The target was an archaeal iron-binding zinc finger CDGSH type domain-containing protein.

Target sequence: MKEYSCDGLIVRWNPEKCIHAKECVNGLPQVFNHNSRPWINMQGASPAQIMKVIDRCPSGALSYQEKAPESSEKNASNERYASIKVVKNGPLLVEGDCRLFNSDGNEMAEGAFALCRCGASRKKPFCDGSHIKITFDDTK

Starting binder sequence: SPSEEERLKIAMIFYMEFLYDNQDDLMELKKKDPEKYARLKAKAKEVRERMRRGEDPKKAMKELNAAWEEIKRQ

Here is the predicted structure of the unmutated complex.
Amino acid sequence: MKEYSCDGLIVRWNPEKCIHAKECVNGLPQVFNHNSRPWINMQGASPAQIMKVIDRCPSGALSYQEKAPESSEKNASNERYASIKVVKNGPLLVEGDCRLFNSDGNEMAEGAFALCRCGASRKKPFCDGSHIKITFDDTK
Amino acid sequence: SPSEEERLKIAMIFYMEFLYDNQDDLMELKKKDPEKYARLKAKAKEVRERMRRGEDPKKAMKELNAAWEEIKRQ
Repeated sequence: MKEYSCDGLIVRWNPEKCIHAKECVNGLPQVFNHNSRPWINMQGASPAQIMKVIDRCPSGALSYQEKAPESSEKNASNERYASIKVVKNGPLLVEGDCRLFNSDGNEMAEGAFALCRCGASRKKPFCDGSHIKITFDDTK
Repeated sequence: SPSEEERLKIAMIFYMEFLYDNQDDLMELKKKDPEKYARLKAKAKEVRERMRRGEDPKKAMKELNAAWEEIKRQ
């Protein structure tokens, strides 16, 4: 059995059950093309269109399984690395998949926040703009 | 006209006031009603992007605070 996948859908083909089901493949030639390698192009139509055509195939040679979108997983993989940007004479800017905990282990913030470097914030650990007031110089 | 980097710095200062003022309530909402918390997070991200693109930070944050008050009332 062979598998073909795209974002949110896995299509399975069993060549042992293939009985020349022209009706289903003729419905989406941009997906099912005998002259292509691979002969099933998962990018040729929407998942909904592909599922609809496969539902018309009574032989059982084609089947499908819906899953969580791979683009969501790929995007989540890229966003799992939080960025930390050092602002000249200012805070650390944090953005991404990051959680901030206090010394008691309680979550204080997530996703996007700014952390004091100057030591003068009245809202520690968060930046409150005090670095501007004290003319914080991060080269000293 | 400030650069995109300067707008990001300003946007974060305004956003940090919101986080500081609402820290405990936001973290409690995350635990108690993750769906409402996700809606607030989405709005907060939208607001930060608008400020980064040049929208007046006071106007943008007014919308975030209004959304937060509505969510607290639900």

Every structure and every effect on binding described here was computed rather than measured.

The first variant carried the binder edits Ile13Met + Lys41Arg. Ile13, on helix 1, had no steady partner, while Lys41, on helix 2, formed a salt bridge with target Glu110. The predicted effect was positive, and this variant became the incumbent, the design on which further edits were made. In a shifted pose, Met13 reached target Cys127, and Arg41 kept the salt bridge while adding a hydrogen bond to the Glu110 backbone. Either longer side chain could have contributed.

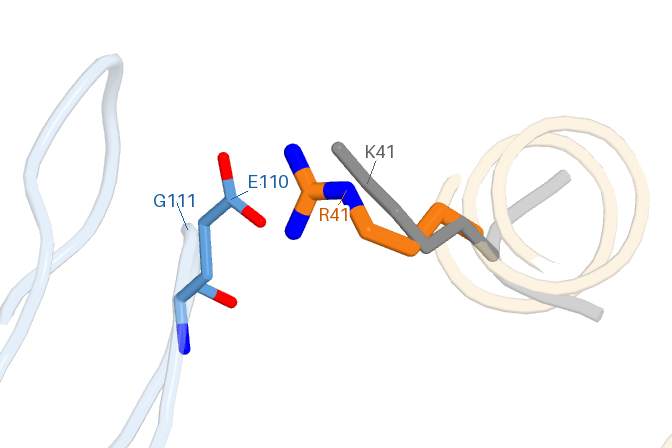
Lys41Arg beside target Glu110 and Gly111, with the old side chain gray, the new one orange and target residues blue. Only one of the repeated predictions is pictured each time, with dashes for its possible hydrogen bonds; the discussion ignores those that don't recur across predictions.

Met13Asp + Tyr37Leu replaced the methionine lying against target Cys127 and a helix 2 tyrosine hydrogen-bonded to target Glu110. The pair was predicted to be severely damaging. No reliable binding arrangement emerged, so the cost of putting a charge at a nonpolar contact, or of losing the hydroxyl, could only be conjectured.

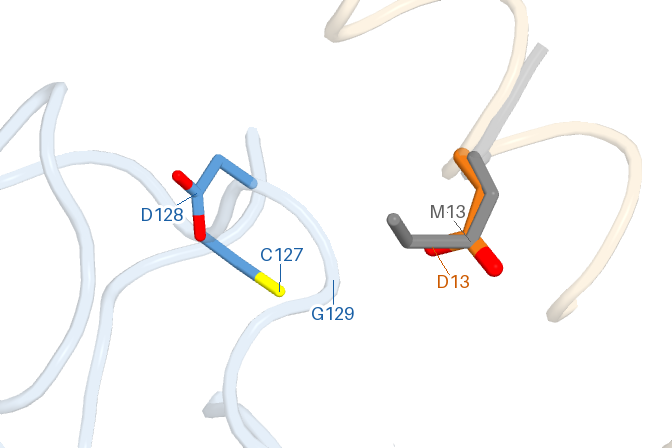
Met13Asp laid onto the earlier design's pose, near target Cys127, Asp128 and Gly129.

Lys9Tyr changed a helix 1 residue that rested on target Val87. Predicted affinity was higher, and the edit was carried forward. The tyrosine lay against target Val87, Pro91, Leu93 and His131 and hydrogen-bonded to the histidine. Its ring probably covered this largely nonpolar patch better than a flexible, charged lysine, while still offering the histidine a polar partner.

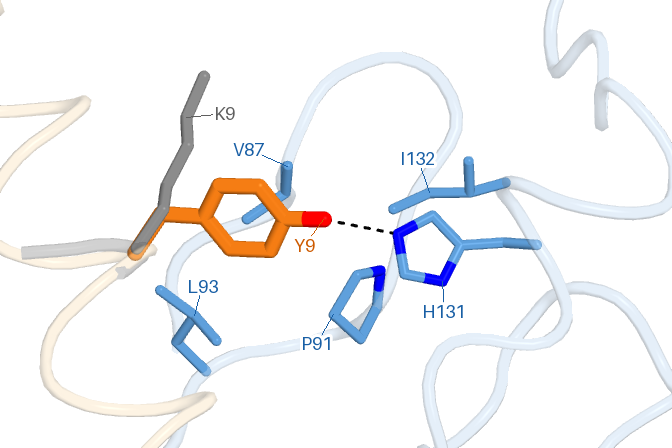
Lys9Tyr among target Val87, Pro91, Leu93 and His131, with the old binder laid onto the new pose.

Glu46Lys reversed the charge of a helix 2 residue that had no lasting contact with the target. Predicted affinity was essentially unchanged, and the incumbent stayed. The lysine found no partner either, which probably explained the indifference.

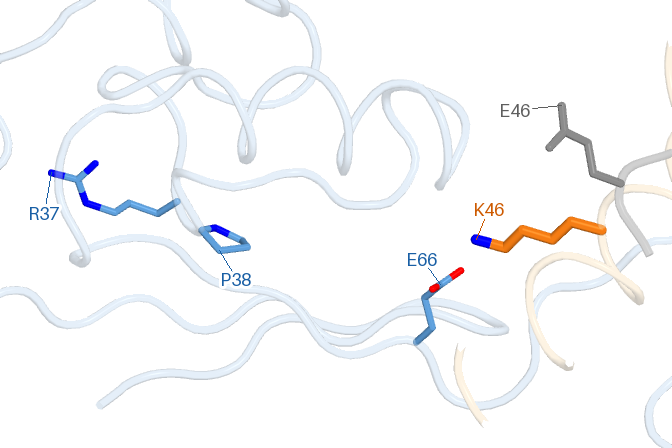
Glu46Lys, drawn with target Arg37, Pro38 and Glu66.

Gln23Met + Leu40Ile + Asn65Tyr placed an edit in each helix. Of the old residues, only Gln23 touched the target, at Met108 and Phe126. The combination was expected to enhance affinity and became the incumbent. Met23 touched Phe126 alone, binder Tyr20 gained contact with the same ring, and Ile40 and Tyr65 stayed out of the interface. A less polar setting for Phe126 may have helped, but no edit could be credited separately.

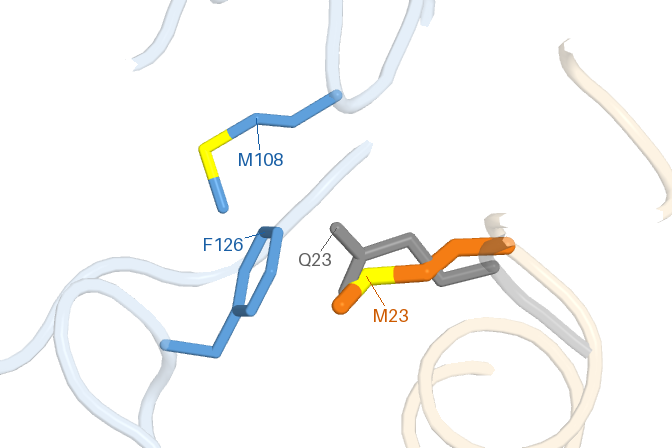
Gln23Met with target Met108 and Phe126.

In Arg7Lys + Met13Ala + Met27Lys, the arginine had no steady partner, whereas Met13 had touched target Cys127 and Met27 had spanned target Glu107, Met108 and Ala109. The predicted effect was strongly negative. Lys7 and Ala13 made no stable contact, and Lys27 offered only a hydrogen bond to the Glu107 backbone. Loss of methionine packing at both sites was the likely cause.

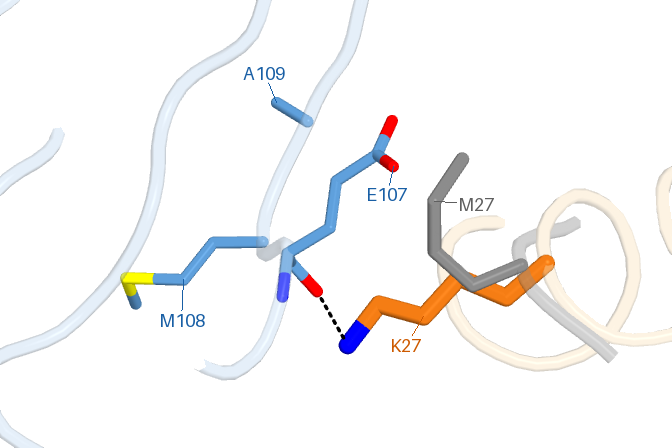
Met27Lys alongside target Glu107, Met108 and Ala109.

Met13Ile restored the starting residue opposite target Cys127. Predicted affinity was lower. Isoleucine only grazed the cysteine, suggesting that hydrophobicity alone was insufficient and that the reach of an unbranched side chain mattered. Made alone, this edit supported a role for Met13 in the first variant's gain.

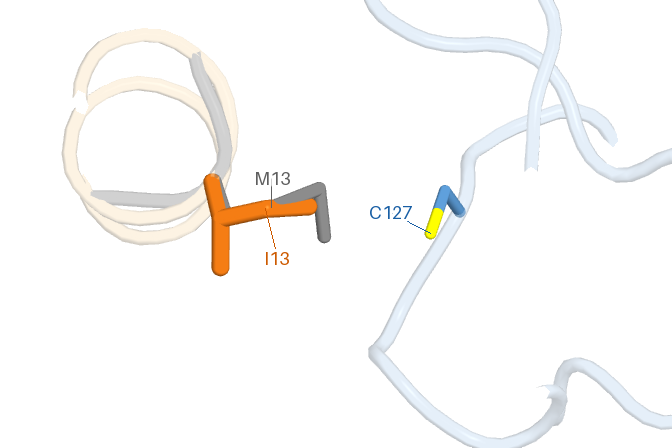
Met13Ile near target Cys127, with the old binder laid onto the new pose.

Arg41His removed the arginine that lay against target Glu110 and paired with its charge. The edit was predicted to be tolerated, but brought no gain and was not kept. Histidine preserved the packing without the salt bridge. That ion pair apparently contributed little, as is common where water competes for both charges.

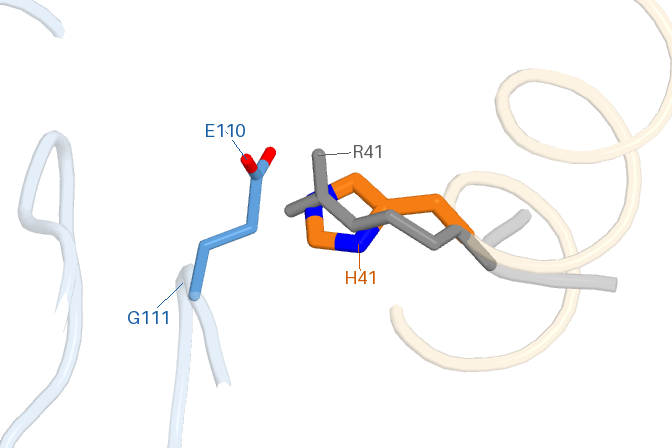
Arg41His beside target Glu110 and Gly111.

Tyr9Glu + Met23Ile altered the tyrosine that now covered target Val87, Pro91 and His131, and the methionine on target Phe126. This variant was expected to reduce affinity greatly. Glu9 retained only Val87, while Ile23 met target Met108 and Ala109 in place of Phe126. Exchanging a ring for a carboxylate on a nonpolar patch was a plausible cause, although the other edit may have shared in the loss.

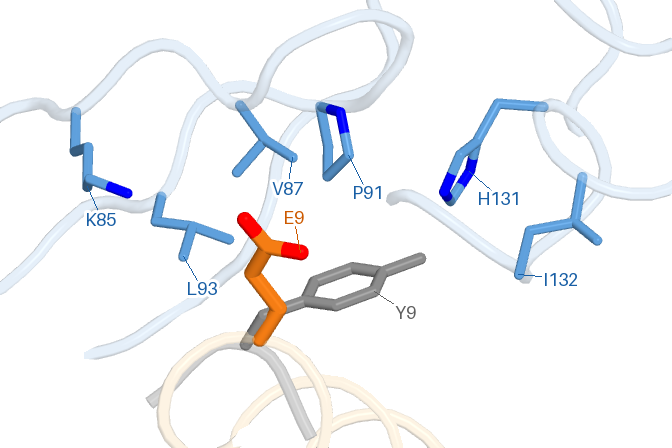
Tyr9Glu with target Lys85, Val87, Pro91 and His131.

Tyr9Glu + Leu19Arg combined the same tyrosine replacement with a change to the leucine touching target Ala109 and Phe113. Predicted affinity was again far lower. Glu9 kept both target Val87 and a hydrogen bond to target His131, and Arg19 traded its packing for a hydrogen bond to the backbone of target Glu110. Polar links seemed a poor substitute for buried nonpolar surface.

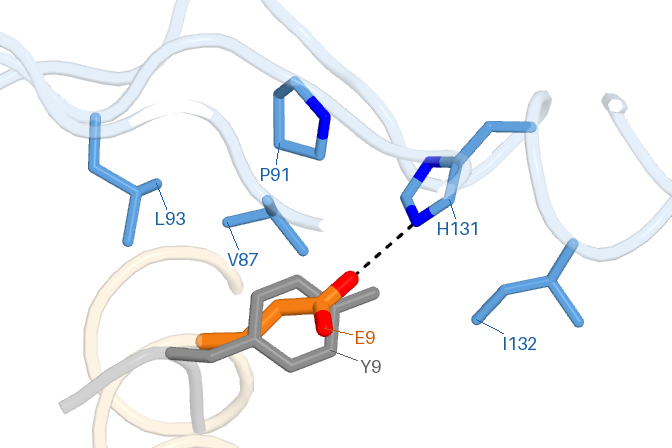
Tyr9Glu among target Val87, Pro91, Leu93, His131 and Ile132.

Tyr15Arg replaced a helix 1 ring resting on target Ala112. This single edit was predicted to be highly damaging. The arginine still touched Ala112 and even added hydrogen bonds to the target backbone there and at Glu110, although binder Leu19 lost target Phe113. The contacts hardly explained so large a loss. Perhaps the new bonds could not repay the cost of stripping water from a charged group.

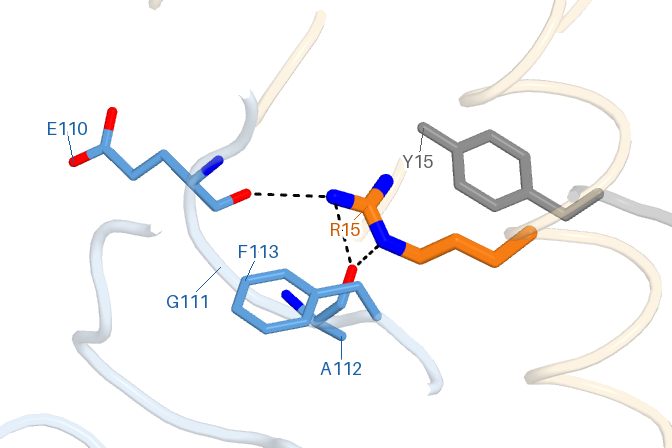
Tyr15Arg beside target Glu110, Gly111, Ala112 and Phe113.

Tyr15Phe + Met16Val + Tyr20Trp reshaped the middle of helix 1. On the target, Tyr15 had touched Ala112; Met16 had touched Phe113, Ala114 and Phe126; and Tyr20 had touched Lys123 and Phe126. The predicted effect was negative. Both new rings kept their predecessors' partners, but Val16 reached only Phe126. Valine's short reach and weaker preference for helices offered a possible explanation, though its effect was not isolated.

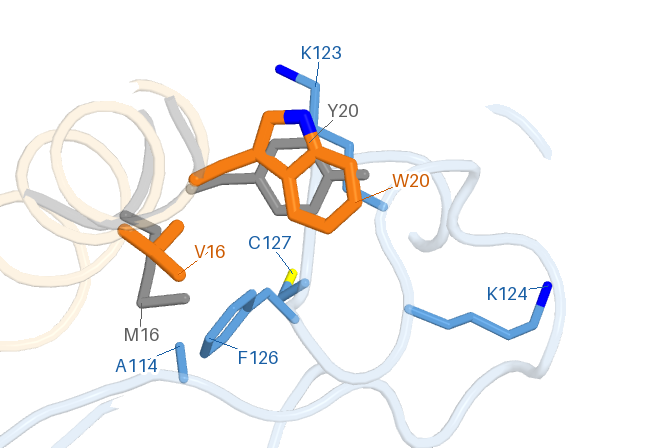
Met16Val and Tyr20Trp near target Ala114, Lys123 and Phe126, with the old binder laid onto the new pose.

Tyr9Thr + Leu19Phe shortened the residue on target Val87, Pro91 and His131 and enlarged the one on target Ala109 and Phe113. A large reduction in affinity was expected. Thr9 touched only Pro91, and Phe19 had no steady contact. Threonine was probably too small to span the tyrosine's patch, and the rigid phenyl ring may have fitted poorly where leucine had sat.

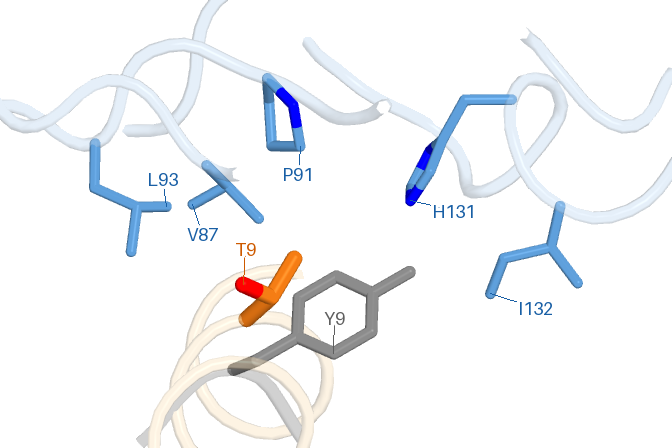
Tyr9Thr with target Val87, Pro91, Leu93 and His131.

Leu8Lys + Tyr9Thr + Leu19Ile changed those same positions along with Leu8, which lay on target Lys85 and Leu93. Predicted affinity was much lower than the incumbent's. Lys8 merely brushed target Leu93 and Glu95, Thr9 held only target Val87, and Ile19 scarcely reached target Phe126. Packing had thinned at every edited site, so the penalty may have been shared.

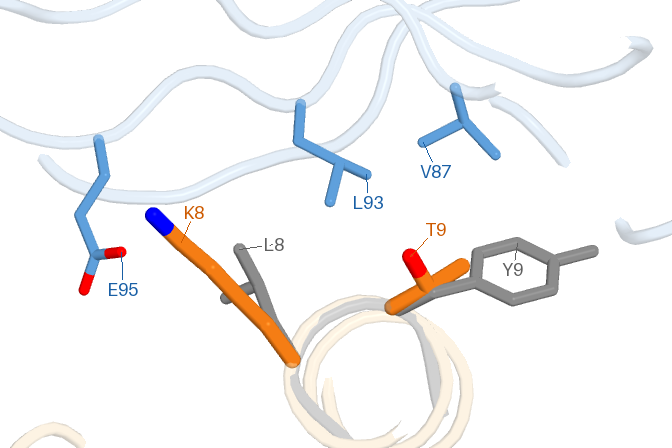
Tyr9Thr and Leu8Lys near target Val87, Leu93 and Glu95, with the old binder laid onto the new pose.

Tyr15Met + Tyr20Trp + Met27Phe involved the residues on target Ala112, on Lys123 and Phe126, and on Glu107 through Ala109, respectively. Together the edits were predicted to be very damaging. Trp20 and Phe27 retained those partners, but Met15 left the interface and binder Leu19 lost target Ala109 and Phe113. As with Tyr15Arg, the pattern suggested that Tyr15 helped to seat the leucine one helical turn away.

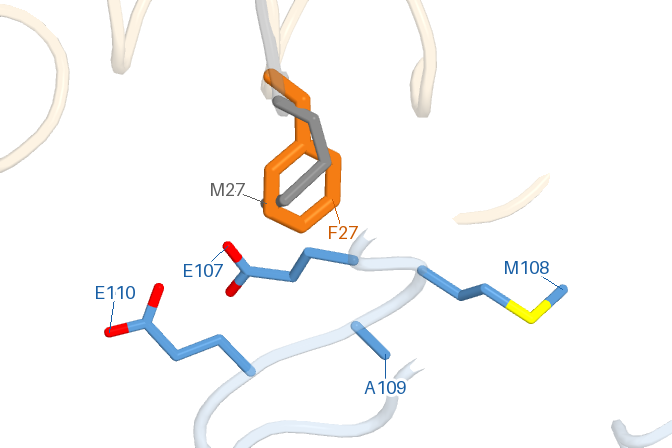
Met27Phe alongside target Glu107, Met108, Ala109 and Glu110.

Met13Val + Tyr15Trp + Tyr20Phe exchanged the side chains that met target Cys127, Ala112, and Lys123 with Phe126. The set was expected to reduce affinity. Trp15 added a hydrogen bond to the Ala112 backbone and Phe20 added target Asp128, but Val13 fell short of Cys127, and binder Leu19 again lost its partners. These losses apparently outweighed the additions.

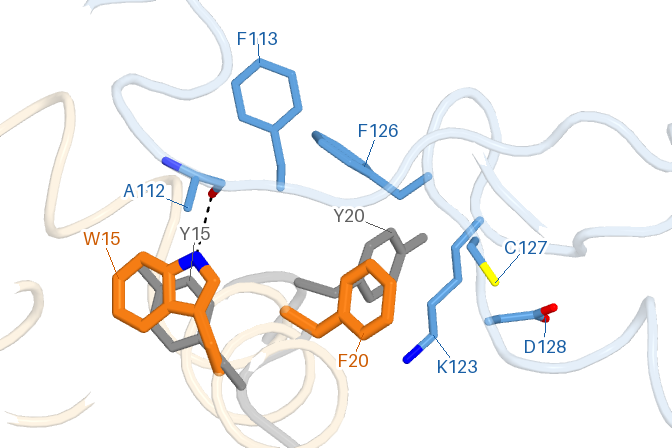
Tyr20Phe and Tyr15Trp with target Ala112, Phe113, Lys123, Phe126 and Asp128.

Met27Tyr put a ring in place of the methionine lying along target Glu107, Met108 and Ala109. Its predicted effect was negative. Tyrosine kept only Glu107 and gave up the nonpolar neighbors. Because phenylalanine had retained them in another variant, the difficulty may have been the added hydroxyl more than the ring itself.

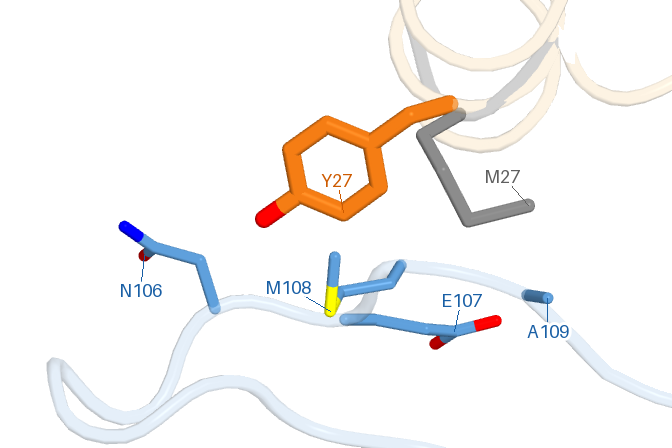
Met27Tyr beside target Asn106, Glu107, Met108 and Ala109.

In Leu8Glu + Leu19Tyr + Ala67Leu, Leu8 had touched target Lys85 and Leu93, Leu19 had touched target Ala109 and Phe113, and Ala67, on helix 3, had no steady partner. Predicted affinity was sharply lower. Glu8 formed a salt bridge with Lys85, but lost Leu93 and sat near the like charge of target Glu95. Tyr19 hydrogen-bonded to the backbone of target Met108 but lost Phe113, and Leu67 remained uninvolved. Repulsion and poorer packing probably cost more than the polar bonds returned.

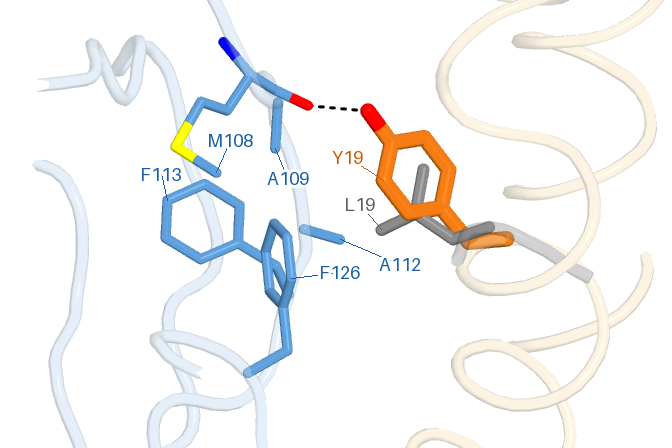
Leu19Tyr among target Met108, Ala109, Ala112, Phe113 and Phe126.

Leu8Gln + Met12Phe + Met27Ala ran along helix 1. On the target, Leu8 had covered Lys85 and Leu93; Met12 had sat among Leu93, Glu95, Ala112 and Phe113; and Met27 had followed Glu107 through Ala109. The predicted effect was heavily negative. The binder could not be placed with confidence, leaving no contacts to interpret. Crowding by Phe12 and lost packing on either side were both possible.

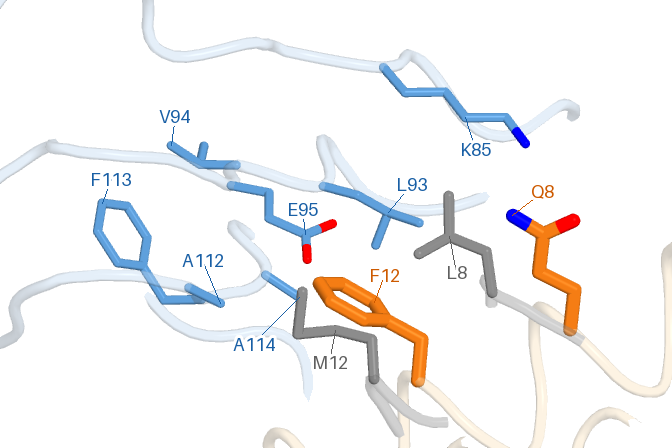
Met12Phe and Leu8Gln with target Lys85, Leu93, Glu95, Ala112 and Phe113.

The best design overall was therefore the fifth variant, which carried Lys9Tyr + Ile13Met + Gln23Met + Leu40Ile + Lys41Arg + Asn65Tyr. Its interface was modelled with confidence, and its predicted affinity was far higher than that of the starting binder.

Final binder sequence: SPSEEERLYIAMMFYMEFLYDNMDDLMELKKKDPEKYARIRAKAKEVRERMRRGEDPKKAMKELYAAWEEIKRQ

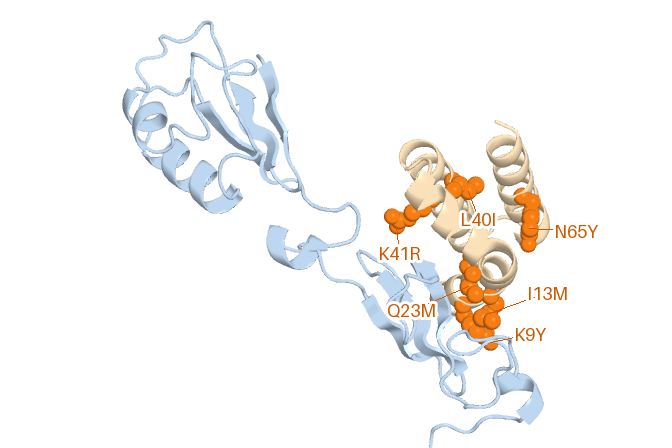
The whole final complex, with the target pale blue, the binder pale orange and side chains that differ from the start as orange spheres.

For this target, the predictions favored a long, mostly nonpolar face on binder helix 1. Single edits gave the firmest support to a tyrosine at position 9 bridging target Val87, Pro91 and His131, a methionine at 13 long enough to reach target Cys127, a tyrosine at 15 over target Ala112, and a methionine at 27 along target Glu107 through Ala109. Combined edits suggested, less securely, keeping binder Leu8 and Met12 on target Leu93, binder Met16 and Leu19 around target Phe113, and binder Tyr20 and Met23 against target Phe126. Helix 2 supplied polar partners, with Tyr37 and Arg41 meeting target Glu110 and Arg48 and Arg52 meeting target Glu95, although histidine served about as well at position 41.

The predictions disfavored variants that put charges on the helix 1 face, replaced its methionines with short or branched side chains, or unseated binder Leu19. New hydrogen bonds and salt bridges did not appear to compensate when that close packing was lost.